# Mutating a minibinder against dynein light chain

The target was dynein light chain from core chlorophytes.

Target sequence: MGAESMQQLSTEDNGFDGLTEDDLVDDAEVDTMIRETITQVVGDSTFALSKVQQWAATIPENCLKRLVALNKPFKFVVTCNLTQQAGAGLHSACCTRWNEKTDGKLAVQWENSQVLVLLTVYWMAI

Starting binder sequence: MIFYMKLTFKFKDDKGKSITITDEFKKDLEEGEEITIATTIIIKFADGKIITKSFLFKYKNSN

The two are predicted to dock like this:
Amino acid sequence: MGAESMQQLSTEDNGFDGLTEDDLVDDAEVDTMIRETITQVVGDSTFALSKVQQWAATIPENCLKRLVALNKPFKFVVTCNLTQQAGAGLHSACCTRWNEKTDGKLAVQWENSQVLVLLTVYWMAI
Amino acid sequence: MIFYMKLTFKFKDDKGKSITITDEFKKDLEEGEEITIATTIIIKFADGKIITKSFLFKYKNSN
Repeated sequence: MGAESMQQLSTEDNGFDGLTEDDLVDDAEVDTMIRETITQVVGDSTFALSKVQQWAATIPENCLKRLVALNKPFKFVVTCNLTQQAGAGLHSACCTRWNEKTDGKLAVQWENSQVLVLLTVYWMAI
Repeated sequence: MIFYMKLTFKFKDDKGKSITITDEFKKDLEEGEEITIATTIIIKFADGKIITKSFLFKYKNSN
């Protein structure tokens, strides 16, 4: 006799829709991960078109690899915008359907003397 | 002049949920200034599929 699937949802761990707190993404960990990744790739390099195109591909790819390595039950979206450093105002806005209890985003603005990087990570529970 | 760029990416996840990602960039450009923006979006789906899109934008304030 096939047993009926019993789904017991517990709110003992803050009601994260079937996820425990250990399953969730830690903003501070992701912030550190992003900044380390950008620093390792760009460092103190100057702005050059060929480097910028290469970095725009490498940085978000490396960030995604590290995010996946967290082994969290989340989908990830990574956006990376890379341009000259010129003291400009930078704004990041997000409009997406997500679960407010589990999902989130983090936008990181990183700079050296010639380069500005805006990297945004979105995470959405599977 | 204020240079403004808005990129919108729309896709559906593995379960058919609609997801919209919008990223905005603003920069004040003086006459004669040029900006180059390299943009990449990477989407990792729950089934392991990865989609990558890359763009390069160049703009010069000619006025």

All structures and effects described here came from computer predictions of the interface, not from measurements.

1. The first candidate carried D23G, in the binder's second strand, and computed binding stayed about level. The aspartate had hydrogen-bonded to target T79 and N81, whereas glycine only grazed target A93. Binder I41 also lost its packing against target V77. The aspartate's bonds may have done little more than repay the cost of removing water from a charged group. The starting design remained the running best.

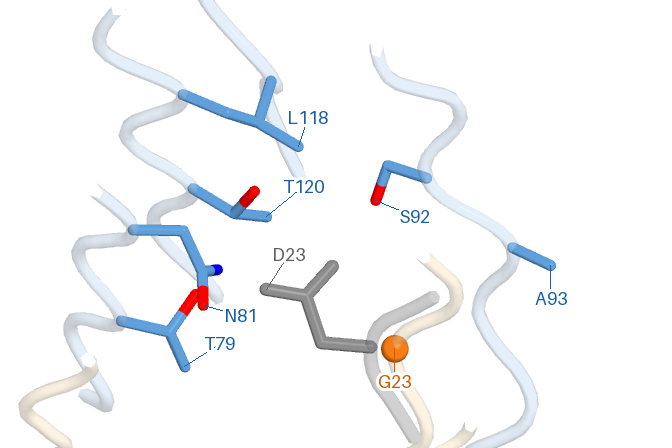
D23G beside target T79, N81 and A93, with the old residue in gray, the new one in orange and target residues in blue. Only one of the repeated predictions is pictured each time, with dashes for its possible hydrogen bonds; only those that persist from model to model count as bonds in the text.

2. D14E, in a binder loop, was expected to enhance affinity. The aspartate had made no lasting contact with the target, but glutamate formed a salt bridge with target K75, probably because its extra methylene brought the charge within reach. Elsewhere, binder I42 gained packing against target L64, while binder K15 and K26 lost contacts with target I126 and H91, respectively. This candidate became the running best.

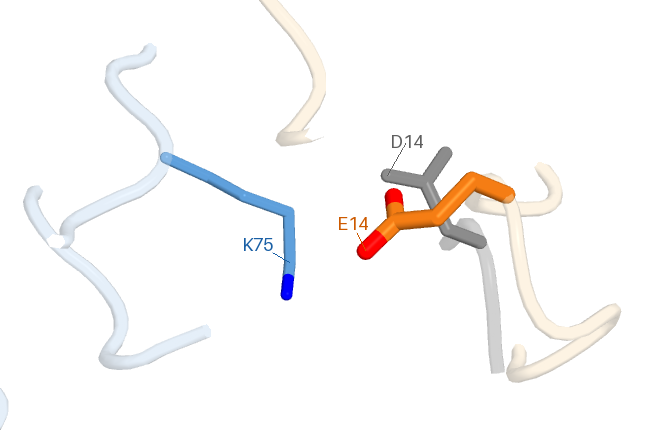
D14E shown with target K75.

3. With K27R, in the second strand, computed binding went up. Lysine had hydrogen-bonded to the backbone of target A86; arginine lay against that residue and bonded to the backbone of target Q84. Binder D23 gained a hydrogen bond to target H91, and binder F25 came away from target T83. Lysine had made the same contacts as this arginine in the starting design, so they did not fully explain the gain. K27R joined D14E in the running best.

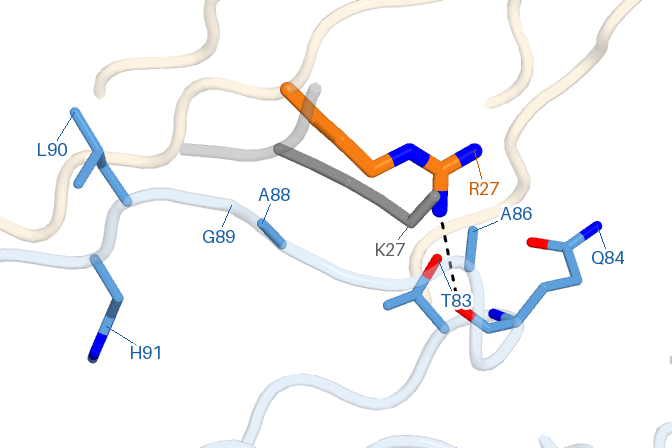
K27R near target Q84, A86 and their neighbors.

4. F45D, in the third strand, was predicted to reduce affinity. The phenylalanine had only brushed target K75, and aspartate found no stable partner. Although binder I43 gained contact with target K75, binder D13 lost its salt bridge to that lysine. Binder K44 also lost its packing against target L64 and its backbone hydrogen bond with target F76. The aromatic ring may therefore have helped hold its neighbors in position. The mutation was dropped.

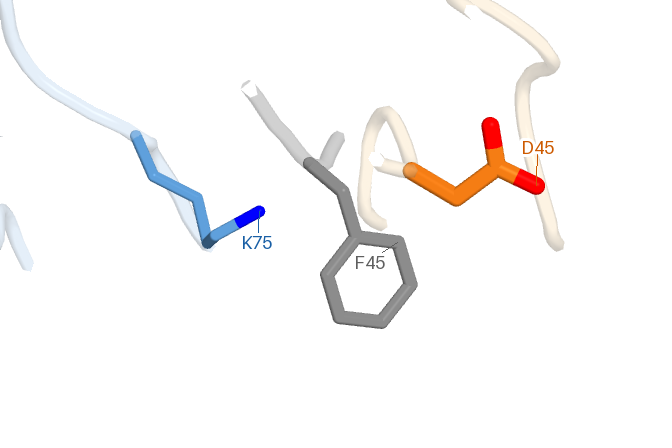
F45D shown with target K75.

5. The pair I21L/I35P sent computed binding sharply down. In the second strand, leucine kept the isoleucine's contacts with target V77, C95 and Y122. In the third, proline made the same glancing contact with target T83 and Q84 as its predecessor. Binder T36 lost its packing against target F47, while hydrogen bonds appeared to the backbone of target A86 and A88. Proline may have strained the strand, but neither mutation was tried alone. Both were discarded.

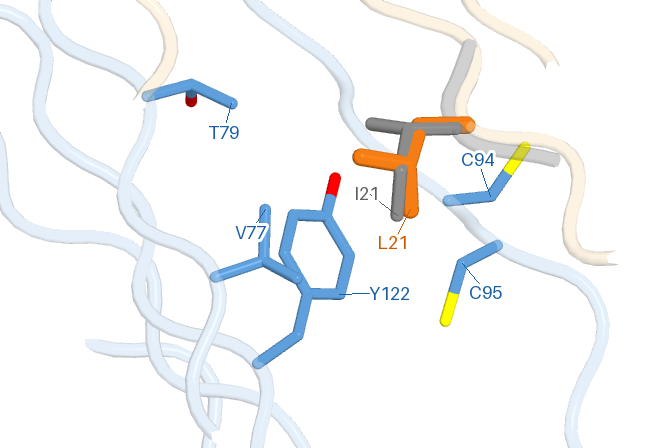
I21L beside target V77, C95 and Y122.

6. S18D, in the second strand, left predicted affinity essentially unchanged. Neither serine nor aspartate engaged the target consistently, although neighboring binder I19 picked up contact with target K75. The added charge apparently sat too far from a partner to matter, and the running best stood.

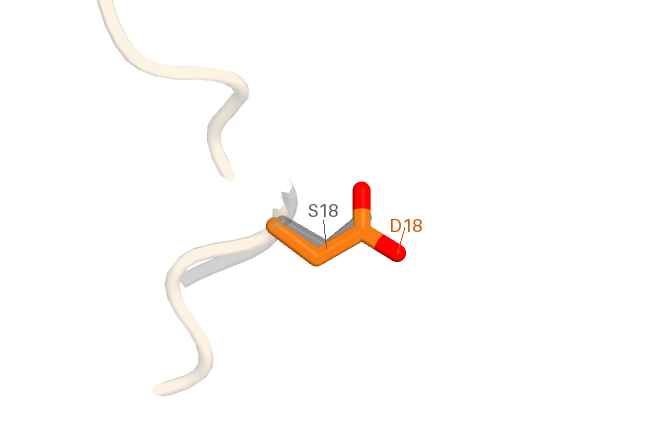
S18D, with no target residue close enough to be drawn.

7. Computed binding held steady with I21V. Valine, one carbon smaller, still rested against target C95 and Y122 but no longer reached target V77. This hydrophobic patch seemed to tolerate a smaller branched side chain, perhaps because the binder's third strand also covered target V77. Isoleucine was retained.

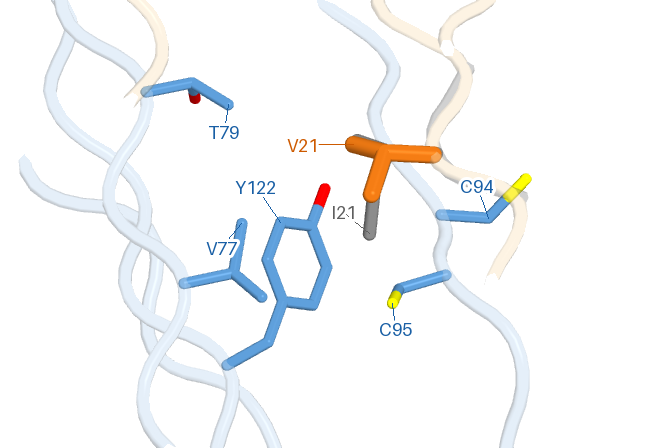
I21V among target V77, C95 and Y122.

8. T39L, in the third strand, made little difference to expected affinity. Threonine had both packed against and hydrogen-bonded to target N81, whereas leucine, lacking a hydroxyl, only skimmed target C80 and N81. The second strand gained packing against target H91 and S92, while binder I21 and I41 lost contact with target Y122 and V77, respectively. These changes may have canceled out, and the mutation was not kept.

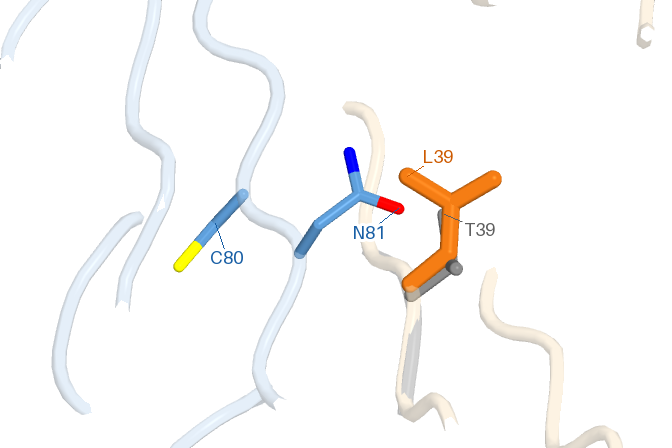
T39L beside target C80 and N81.

9. F25I/A38P was expected to reduce affinity greatly. In the second strand, isoleucine kept contact with target L118 and added target N81. In the third, proline preserved alanine's packing against target V52 and a backbone hydrogen bond with target L82, and added packing against target Q53 and L82. Among other shifts, binder L56 separated from target L49. The contacts hardly accounted for so large a loss. Proline, which lacks an amide hydrogen, plausibly suited a paired strand poorly, but its effect was not isolated. The pair was rejected.

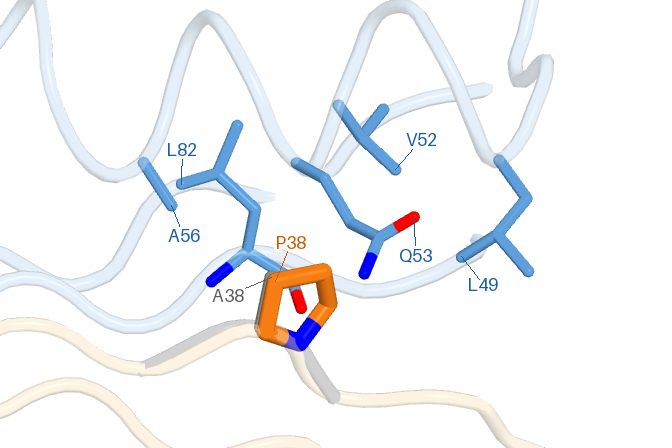
A38P near target V52, Q53 and L82.

10. With T22I, in the second strand, computed binding scarcely moved. Threonine's backbone had hydrogen-bonded to that of target C94; isoleucine lost this bond and made only faint contact with target S92, A93, C95 and Y122. The contacts did not show why the loss was tolerated. The running best was unchanged.

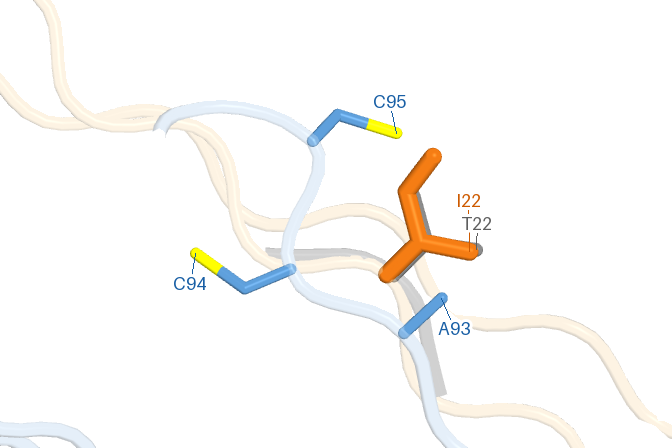
T22I alongside target A93, C94 and C95.

11. I37L/K44L, both in the third strand, had no clear effect on predicted affinity. Binder L37 settled against target N81, which isoleucine had only grazed. Binder L44 kept the backbone bond to target F76 and the contact with target L64, but packed against target F76 in place of V68. Binder I42 lost contact with target L64. Leucine may have stood in for the hydrocarbon part of lysine. Neither mutation was carried forward.

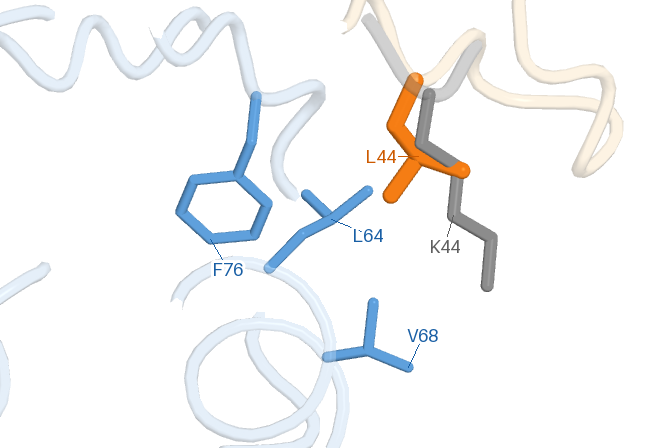
K44L beside target L64, V68 and F76.

12. Computed binding went down with I35N. Isoleucine had made only marginal contact, whereas asparagine hydrogen-bonded to target T83 and the backbone of target Q84. Binder Y59 also bonded to target T83. However, binder T36 lost its backbone bond to target Q84 and exchanged packing against target F47 for L49. The new polar contacts may have come at the expense of a better arrangement next door, and the candidate was set aside.

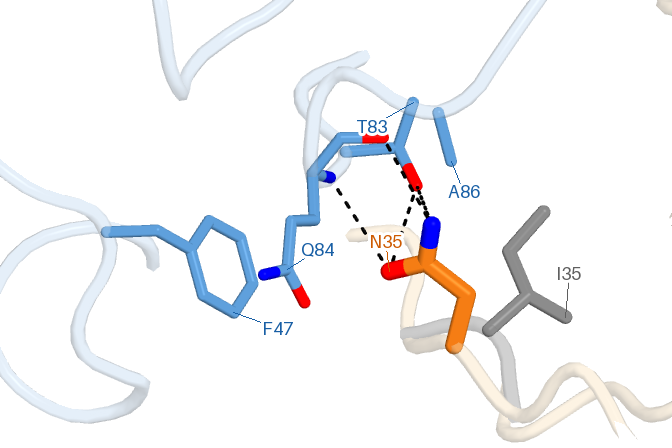
I35N near target F47, T83 and Q84.

13. T22K was predicted to leave affinity about where it was. Lysine preserved the backbone bond to target C94 and added packing against it, while binder K26 gained contact with target L90. Together with T22I, this suggested that side-chain identity mattered little here. Threonine stayed in the running best.

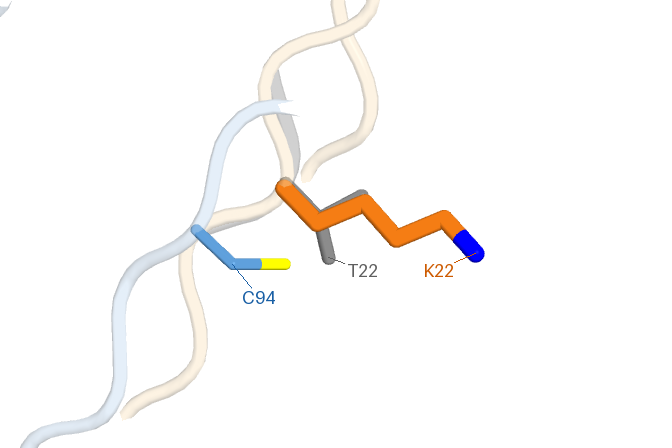
T22K shown with target C94.

14. D23E/A46G was expected to enhance affinity. In the running best, aspartate had hydrogen-bonded to target N81 and H91. Glutamate bonded to target T79, N81 and Y122 and packed against target T79 and A93. In the loop after the third strand, glycine gave up most of alanine's contact with target I126. Binder K15 regained its bond to that residue's backbone, and binder I42 lost contact with target L64. Since D23G had been neutral, glutamate's longer reach may have supplied something aspartate could not, although A46G might also have been responsible. Both mutations entered the running best.

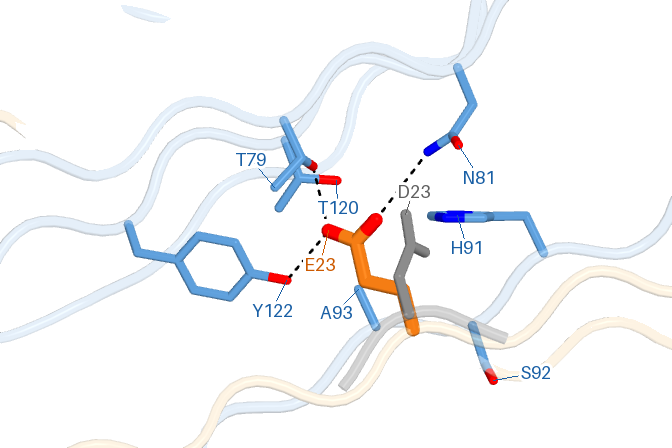
D23E among target T79, N81, H91, A93 and Y122.

15. E24Y/A38I produced no appreciable change in computed binding. Tyrosine kept the second strand's backbone bond to target S92 but lost glutamate's side-chain bond to it. Isoleucine retained alanine's contacts and also reached target Q53 and A56. Meanwhile, binder L56 lost contact with target L49 and Q53, and binder T36 with target F47, so the added bulk may simply have displaced other packing. The pair was not adopted.

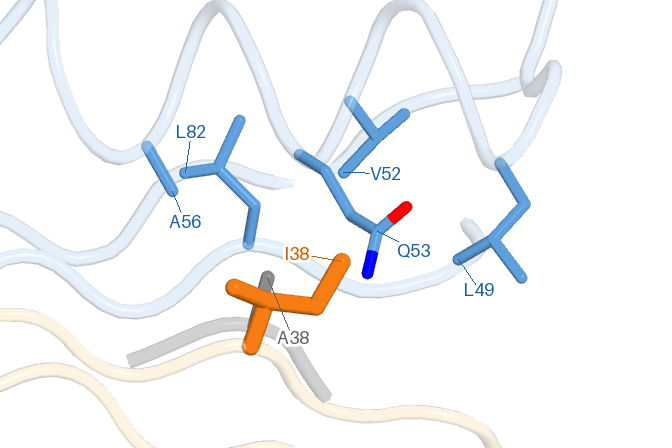
A38I near target V52, Q53, A56 and L82.

16. With K15F, in a binder loop, expected affinity remained much the same. Lysine's hydrogen bond to the backbone of target I126 disappeared, and phenylalanine only brushed target K75 and I126. That bond probably contributed little, consistent with its earlier loss in the D14E candidate. Lysine was kept.

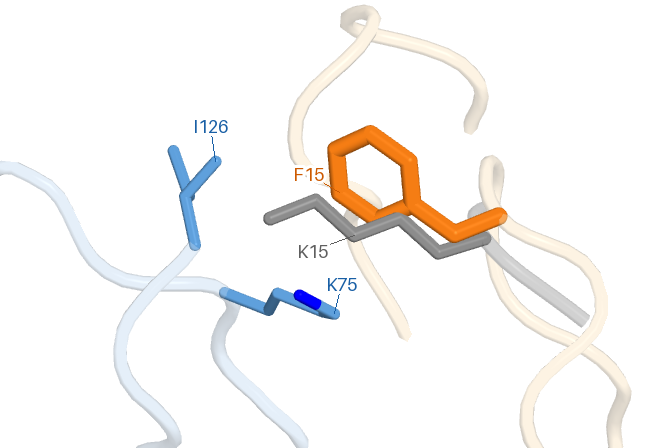
K15F beside target K75 and I126.

The best design overall was candidate 14, which carried D14E/D23E/K27R/A46G. Its computed binding was far better than that of the starting design, and its interface was predicted with confidence.

Final binder sequence: MIFYMKLTFKFKDEKGKSITITEEFKRDLEEGEEITIATTIIIKFGDGKIITKSFLFKYKNSN

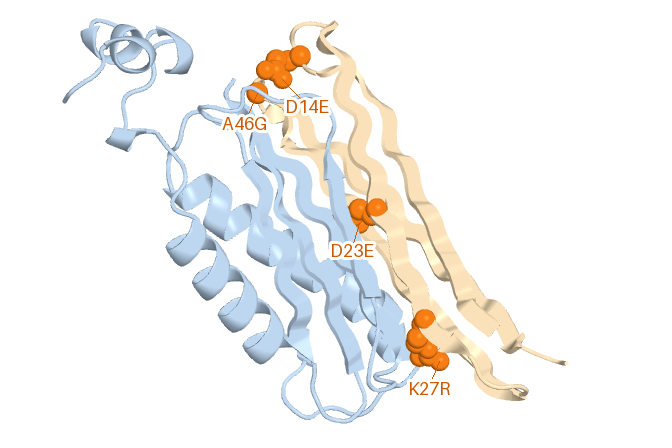
The whole final complex, with the target in pale blue, the binder in pale orange and the side chains that differ from the start as orange spheres.

For this target, the predictions favored a binder that paired two strands with the target's backbone. Binder positions 20, 22, 24 and 26 ran along target T96 to L90, and binder positions 36, 38, 40, 42 and 44 ran along target Q84 to F76. Hydrophobic side chains accompanied this pairing: isoleucine or valine at binder position 21 against target C95 and Y122, binder I41 and I43 over target V77, and binder A38, I42 and L56 against the target's helical face.

They also favored long charged side chains at particular binder sites: glutamate at 14, joining binder D13 at target K75, and arginine at 27 beside target A86. Glutamate at binder position 23, reaching target T79, N81 and Y122, was favored together with glycine at binder position 46. The substitutions tried at binder positions 15, 18, 22 and 39 made little difference.

The predictions argued against aspartate in place of binder F45 and asparagine in place of binder I35, even though the original residues hardly met the target. Proline in the third strand also looked worth avoiding, with the caution that each proline came with a second mutation. Extra contacts alone did not reliably raise computed binding, particularly when neighboring residues lost theirs.